Mutating a nanobody against a Rap1a immunity protein domain

The starting design was a nanobody of 120 residues, modelled against a largely helical patch of a Rap1a immunity protein domain-containing protein from Alphaproteobacteria. It sat with all three CDR loops and part of its framework touching the target. Every structure here was computed, and the effect of each mutation was inferred from those predictions rather than measured.

Target: MRSVLIAAIATAGITGAAQADNYKAMDLMSPCQEADNSARWGEAAETECEQYINGFVAALKATGNAGAGSMICPPEQNTPDEVRWAFMRWVHQDFSPRREMHASEALMETMKEAFPCN

Starting design: DVQLVESGGGLVQPGGSLRLSCAASGDISILLRLGWYRQAPGKQRELVATITKGGKIKYADSVKGRFTISRDNAKNTVYLQMNSLRPEDTAVYYCNAIEKPTEYGMPEYWGQGTLVTVSS

Residues are numbered sequentially along each chain, not by an antibody scheme, and mutations always refer to the nanobody. In CDR1, Leu32 lay against target Asp36, while Arg33 formed a salt bridge with target Glu82. In CDR2, Thr50 and Thr52 rested on target Trp85, and Lys56 reached into a cluster of acidic side chains. CDR3 covered the target's Trp85, Met88, Arg89 and His92. Each candidate was made from the best design so far, the working design, and compared with it.

The first candidate, Leu32His/Met106Gly, gave a large predicted loss, and the model could not place it reliably. Leu32 had covered target Asp36, and Met106 had lain across target Met88 and Arg89. A more polar ring at one site and no side chain at the other probably removed useful packing, though their effects could not be separated.

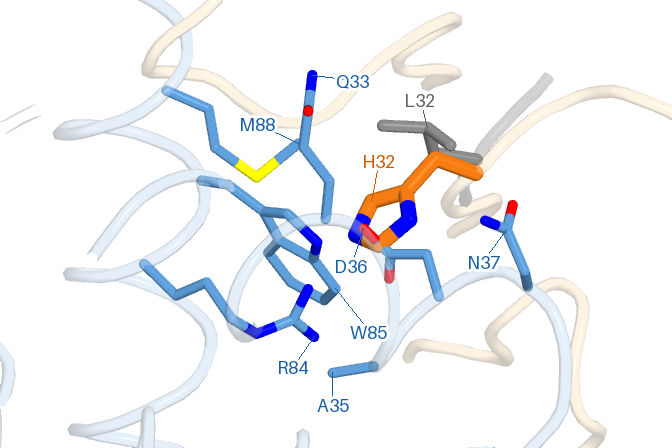
Leu32His laid onto the earlier design's pose near target Asp36 and Met88, with the old side chain gray, the new one orange and the target's residues blue. Only one of the repeated predictions is pictured each time, with dashes for its possible hydrogen bonds; the text goes by what most predictions agree on, which may be fewer bonds.

Glu103Leu left predicted affinity essentially unchanged. The glutamate had only grazed target His92 and Phe95, whereas leucine settled against Phe95, a natural partner for a hydrophobic side chain. Elsewhere, nanobody Lys56 lost its salt bridge to target Asp81. The mutation was not kept.

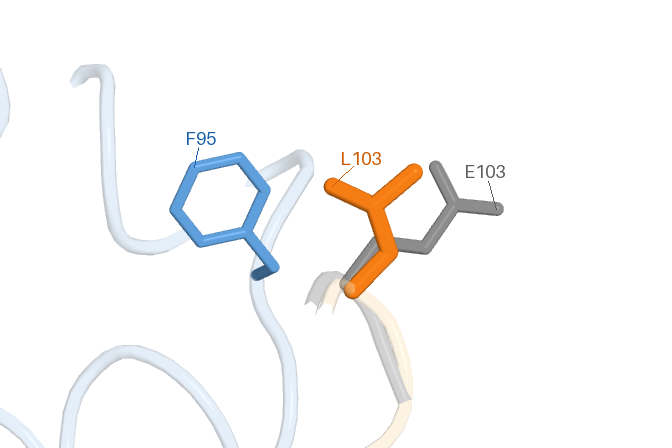
Glu103Leu beside target Phe95.

Lys53Asn/Pro101Val/Tyr104Lys was predicted to impair binding. Position 53 remained at the fringe of target Asp36, and Lys104 gave up the tyrosine's faint touch on target His92. Valine at 101 still met His92 but no longer reached target Met88 as proline had. That may have been the cost, although contacts also shifted elsewhere.

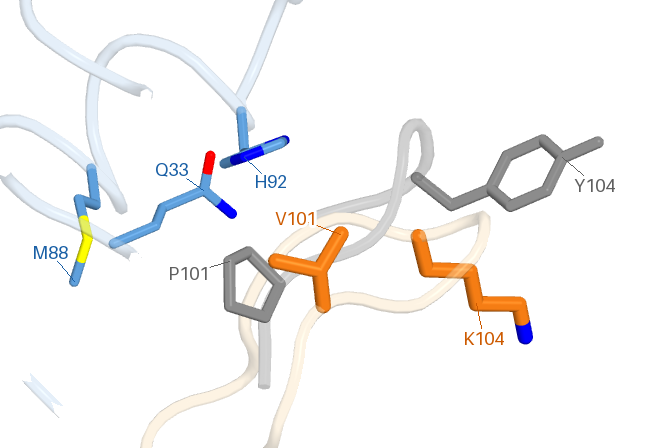
Pro101Val and Tyr104Lys with target Gln33, Met88 and His92.

With Lys56Glu/Thr102Ile/Gly105Ser, the modelled interaction got much weaker, and no dependable pose emerged. Thr102 and Gly105 had only brushed target His92, but Lys56 had formed salt bridges with target Glu46, Glu50 and Asp81. Placing a negative charge among those carboxylates was a likely source of repulsion, though it was not tested alone.

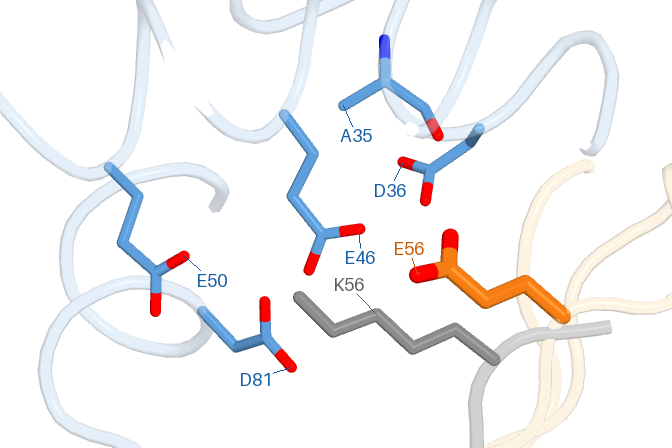
Lys56Glu with target Glu46, Glu50 and Asp81.

Pro101Thr, on its own, had a strongly negative predicted effect and left the pose uncertain. The proline ring had nestled against target Met88 and His92. Proline both offers a nonpolar surface and restricts the backbone, so threonine may have cost CDR3 its shape as well as its packing.

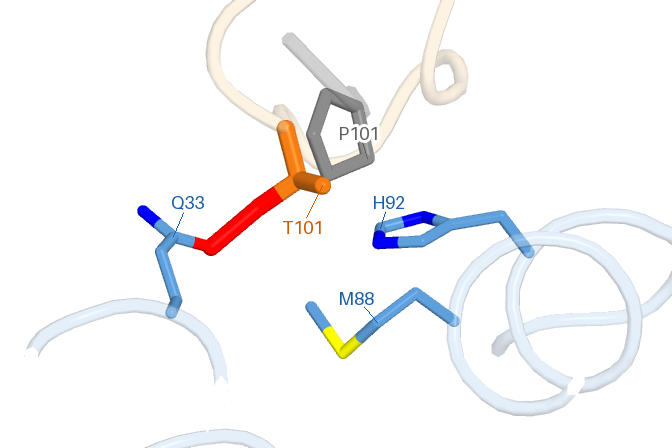
Pro101Thr with target Gln33, Met88 and His92.

Arg33Lys/Gly54Asn brought a predicted gain. Lys33 stayed on target Trp85 but lacked the arginine's salt bridge to Glu82. Asn54 retained the glycine's backbone hydrogen bond with target Asp36, added hydrogen bonds to the backbone of Ala35 and Ser38, and packed against Asp36 and Ser38. Nearby, nanobody Lys53 gained a hydrogen bond to target Asn37. An amide suits exposed backbone because it can both donate and accept hydrogen bonds, making Asn54 a plausible but unproven source of the gain. Both mutations entered the working design.

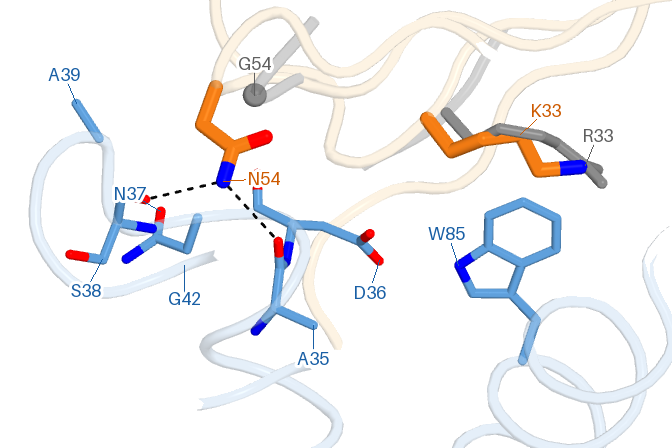
Gly54Asn and Arg33Lys with target Ala35, Asp36, Ser38 and Trp85.

For Asn54Gly/Glu103Gly/Met106Phe, predicted affinity fell sharply, and the model found no convincing arrangement. The candidate gave up the new amide, the contact of Glu103 with target Phe95, and the flexible methionine over target Met88 and Arg89. Any of these could have mattered.

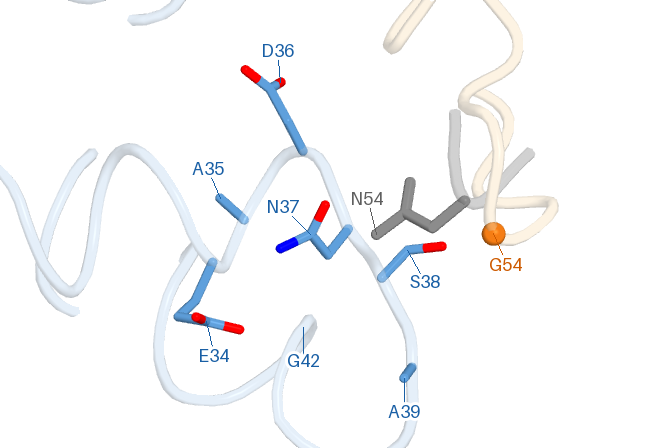
Asn54Gly beside the target stretch from Glu34 to Ala39.

Thr52Ser was predicted to improve binding. Threonine had by then been leaning on target Asp36, and serine kept that contact while adding a hydrogen bond. Nanobody Lys53 also gained a backbone hydrogen bond with Asp36. Both threonine and serine carry a hydroxyl, so dropping the methyl group presumably let it approach at a better angle. Ser52 was carried forward.

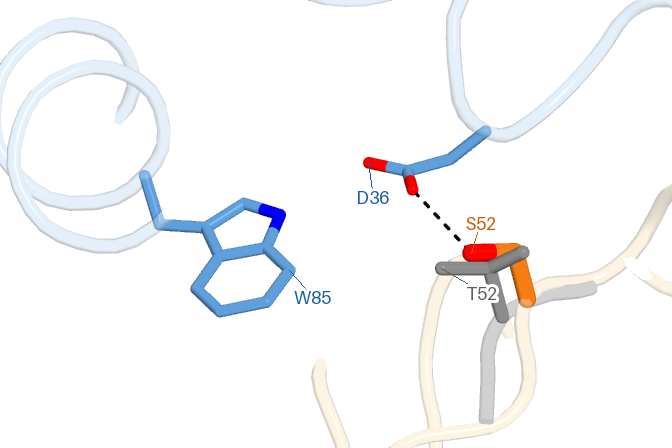
Thr52Ser with target Asp36 and Trp85.

A large predicted loss followed Lys33Arg/Thr102Pro/Glu108Tyr, which had no trustworthy pose. Lys33 had rested on target Trp85, Thr102 had been marginal, and Glu108 had formed a salt bridge with target Arg89. Arginine at 33 had been compatible with the starting pose, so a backbone constraint or a bulky ring in CDR3 seemed the likelier trouble.

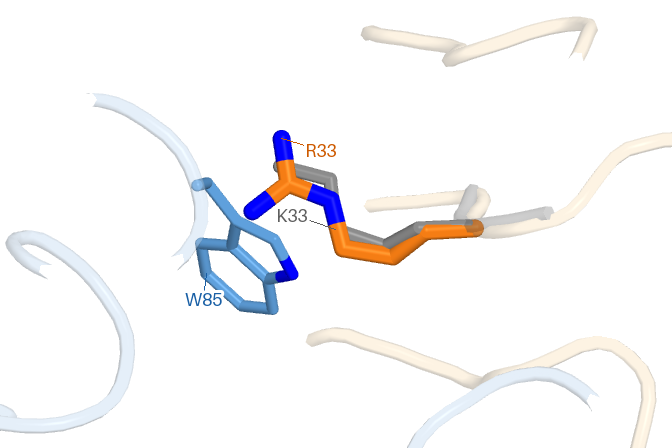
Lys33Arg laid onto the earlier design's pose beside target Trp85.

Glu103Pro/Glu108Val also made the modelled interaction far weaker. Pro103 still touched target Phe95, while Val108 packed against target Arg89 in place of the salt bridge. Nanobody Leu47 slipped away from target Glu82 and Trp85. The lost charge pair and the stiffened loop were both possible causes, and these contacts did not distinguish them.

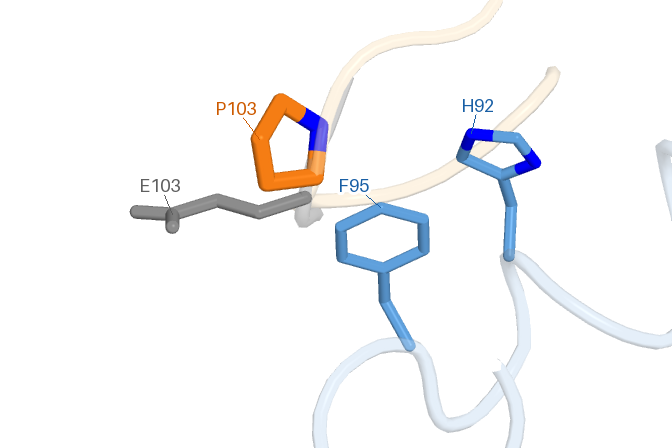
Glu103Pro with target His92 and Phe95.

The predicted effect of Leu32Ile/Thr50Ala/Pro101Asn was strongly negative, with the nanobody's position unresolved. Leu32 had contacted target Asp36 and Asn37, Thr50 had met Trp85, and Pro101 had fitted against Gln33, Met88 and His92. Given the earlier result with threonine, replacing that proline with another polar residue might have been enough.

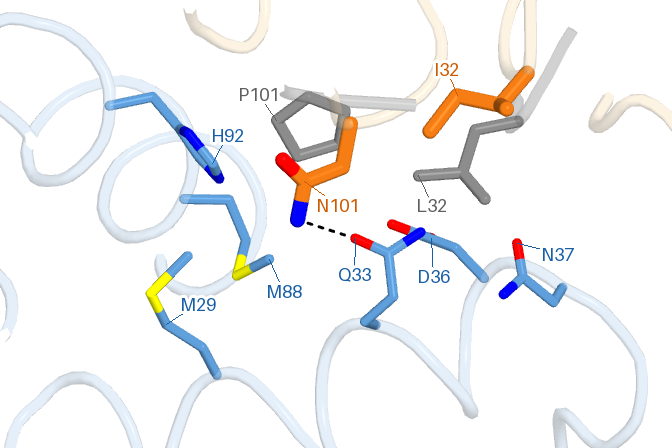
Pro101Asn and Leu32Ile with target Gln33, Asp36, Asn37, Met88 and His92.

Lys100Gln made no appreciable difference to predicted binding. Lysine had lain against target Gln33, whereas glutamine formed a hydrogen bond with target Asn37. Nanobody Ile98 and Met106 gained contact with target Trp85, but Leu47 lost it and Leu32 left Asn37. The exchanges may have cancelled out, and the working design stayed as it was.

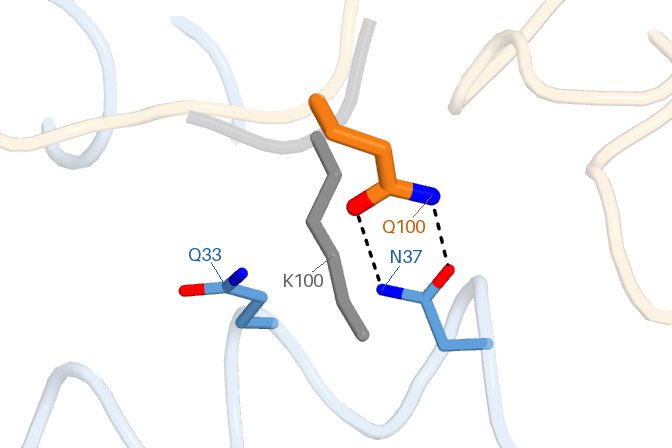
Lys100Gln with target Gln33 and Asn37.

Ile30Ser was likewise neutral in the prediction and was set aside. Neither side chain made a lasting contact with the target, consistent with this CDR1 position lying outside the interface.

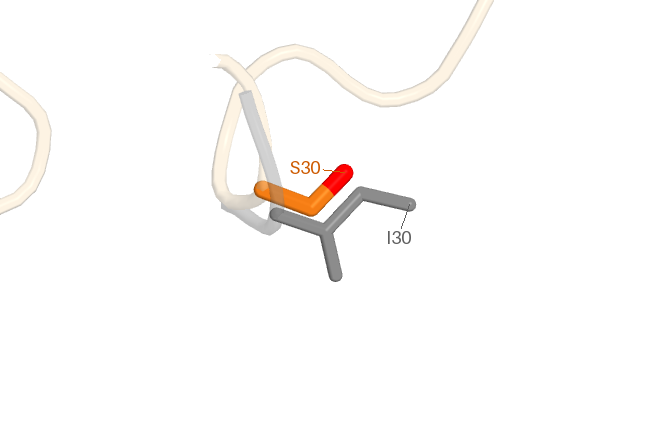
Ile30Ser, with no target residue close enough to be drawn.

Asn54Lys/Pro101Asn was predicted to impair binding severely and produced no reliable complex. It removed both the amide that bonded to the backbone of target Ala35 and Ser38 and the proline beside target Met88 and His92. Since every replacement of Pro101 had come with a predicted loss, this said little about lysine at 54 itself.

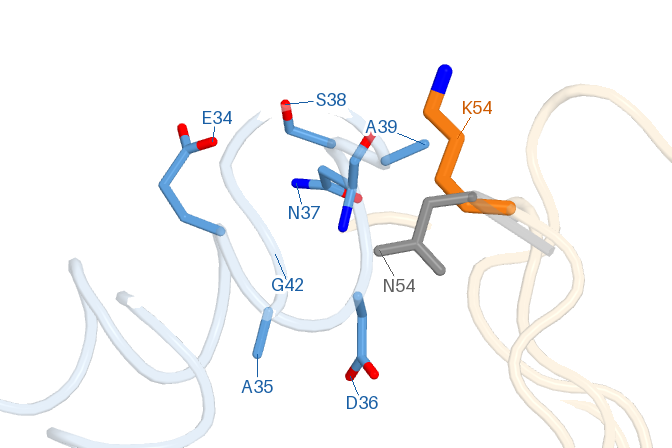
Asn54Lys beside target Ala35, Asp36, Asn37 and Ser38.

Predicted affinity decreased steeply with Ser52Arg/Asn54Gly/Gly105Ala. Arg52 formed salt bridges with target Asp36 and Glu46 and reached Trp85, but it also came close to the positive charge of target Arg84. Gly54 made no persistent contact, and Ala105 only skimmed target His92. The new charge pairs apparently could not make up for the lost hydrogen bonds and possible repulsion.

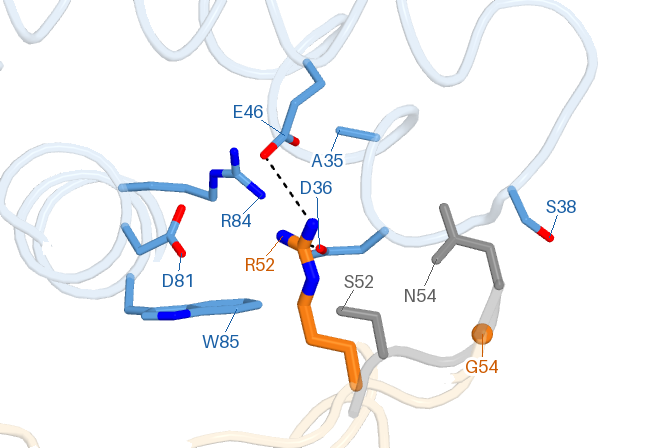
Ser52Arg and Asn54Gly with target Asp36, Ser38, Glu46, Arg84 and Trp85.

Ile98Thr resulted in a predicted loss. Isoleucine had touched target Trp85 and Met88 only lightly, and threonine kept just the faint Trp85 contact. Farther away, nanobody Tyr37 lost its hydrogen bond to target Glu82, and Lys58 approached the like-charged target Arg84. The larger, nonpolar side chain may have helped seat the whole binding face.

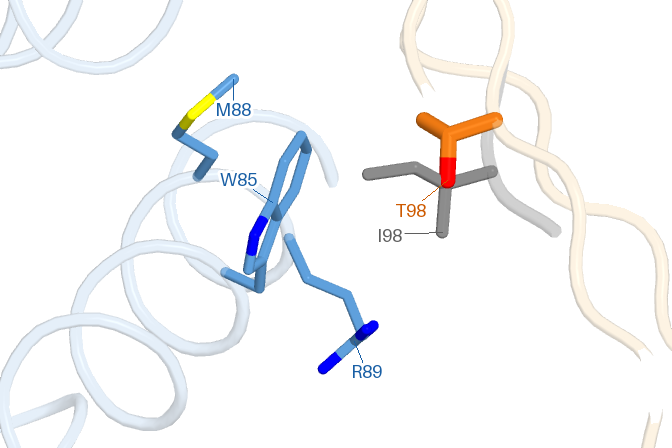
Ile98Thr with target Trp85, Met88 and Arg89.

With Thr50Ser/Lys100Gln/Glu108Val, predicted affinity increased, and the candidate became the working design. Ser50 drew back from target Trp85 while nanobody Ile98 packed against it. Gln100 again bonded to target Asn37, and Val108 again swapped the salt bridge with target Arg89 for packing, which an arginine's long hydrocarbon stem allows. Lys100Gln had been neutral alone, so the gain probably needed one or both companions. The result also showed that the salt bridge was dispensable here, casting suspicion on Pro103 in the earlier pairing.

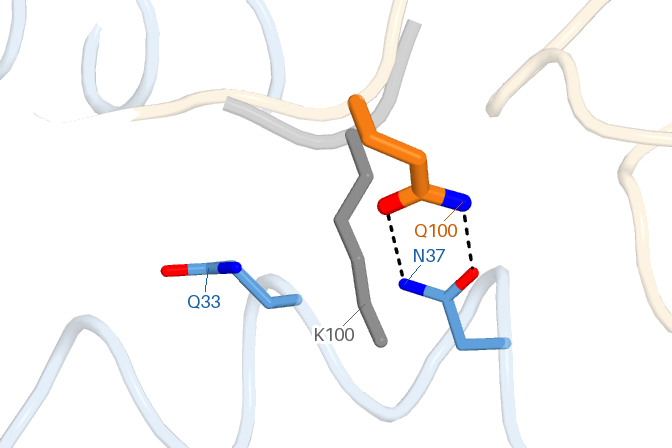
Lys100Gln with target Gln33 and Asn37.

Asn54Arg/Thr102Gln weakened the modelled interaction. Arg54 reached farther than asparagine, touching target Ala39 and Gly42 and forming a salt bridge with target Glu46, and Gln102 gained a backbone hydrogen bond to target His92. However, the bond from position 54 to the backbone of target Ser38 disappeared, as did those from nanobody Ser52 to Asp36 and from Lys56 to Ala35. The close fit of CDR2 seemed to matter more than extra reach.

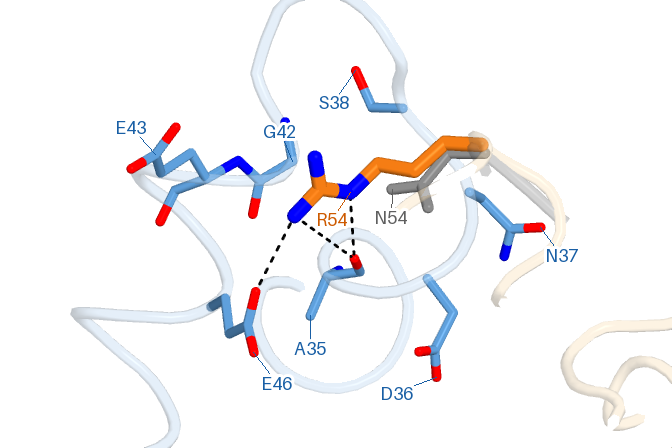
Asn54Arg with target Ala35, Asp36, Ser38, Gly42 and Glu46.

Ser52Thr/Gly105Pro had a large negative predicted effect and could not be positioned with confidence. It reversed the favorable serine mutation at target Asp36 and replaced a glycine whose backbone had come to hydrogen-bond with that of target His92. Proline lacks a backbone NH and cannot adopt many of glycine's conformations, so it may have compounded the loss.

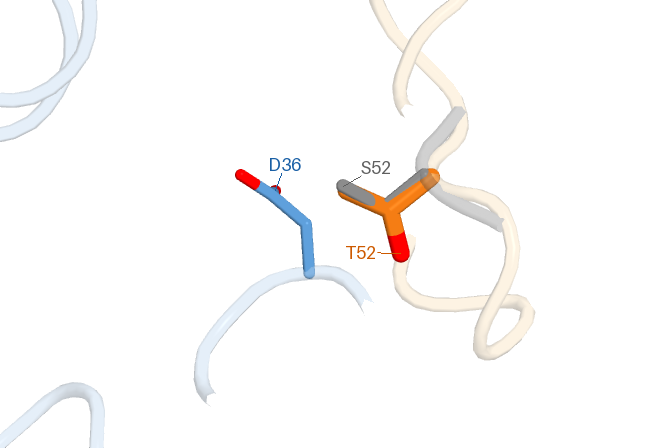
Ser52Thr laid onto the earlier design's pose beside target Asp36.

The best design overall carried Arg33Lys/Thr50Ser/Thr52Ser/Gly54Asn/Lys100Gln/Glu108Val. Its interface was modelled with confidence, and its predicted binding was much stronger than that of the starting design.

Final design: DVQLVESGGGLVQPGGSLRLSCAASGDISILLKLGWYRQAPGKQRELVASISKNGKIKYADSVKGRFTISRDNAKNTVYLQMNSLRPEDTAVYYCNAIEQPTEYGMPVYWGQGTLVTVSS

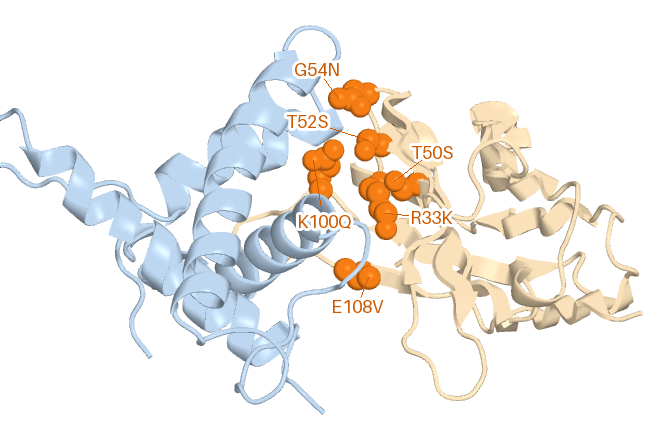
The whole final complex, with the target pale blue, the nanobody pale orange and the side chains that differ from the start as orange spheres.

For this target, the predictions favored compact polar side chains along the stretch from Ala35 to Ser38: serine at nanobody position 52 and asparagine at 54, with glutamine at 100 a compatible partner for target Asn37. The acidic patch around target Glu46 and Asp81 was met by nanobody Lys56 and Lys58, and target Glu82 by the hydroxyl of Tyr37. The target face formed by Trp85, Met88, Arg89 and His92 suited nonpolar packing from nanobody Leu32, Ile98, Pro101, Met106 and Val108, along with the stem of Lys33. The evidence from single mutations was clearest for Ser52, Ile98 and Pro101.

The predictions argued against replacing Pro101 or putting a small polar residue at 98. More tentatively, since these mutations came in combinations, they disfavored an acid at 56, long basic side chains at 52 or 54, new prolines in CDR3 and the loss of Gly105. Extra salt bridges were no guarantee of a predicted gain, and the favored designs paired close hydrogen bonding around target Asp36 with well-seated CDR3 packing.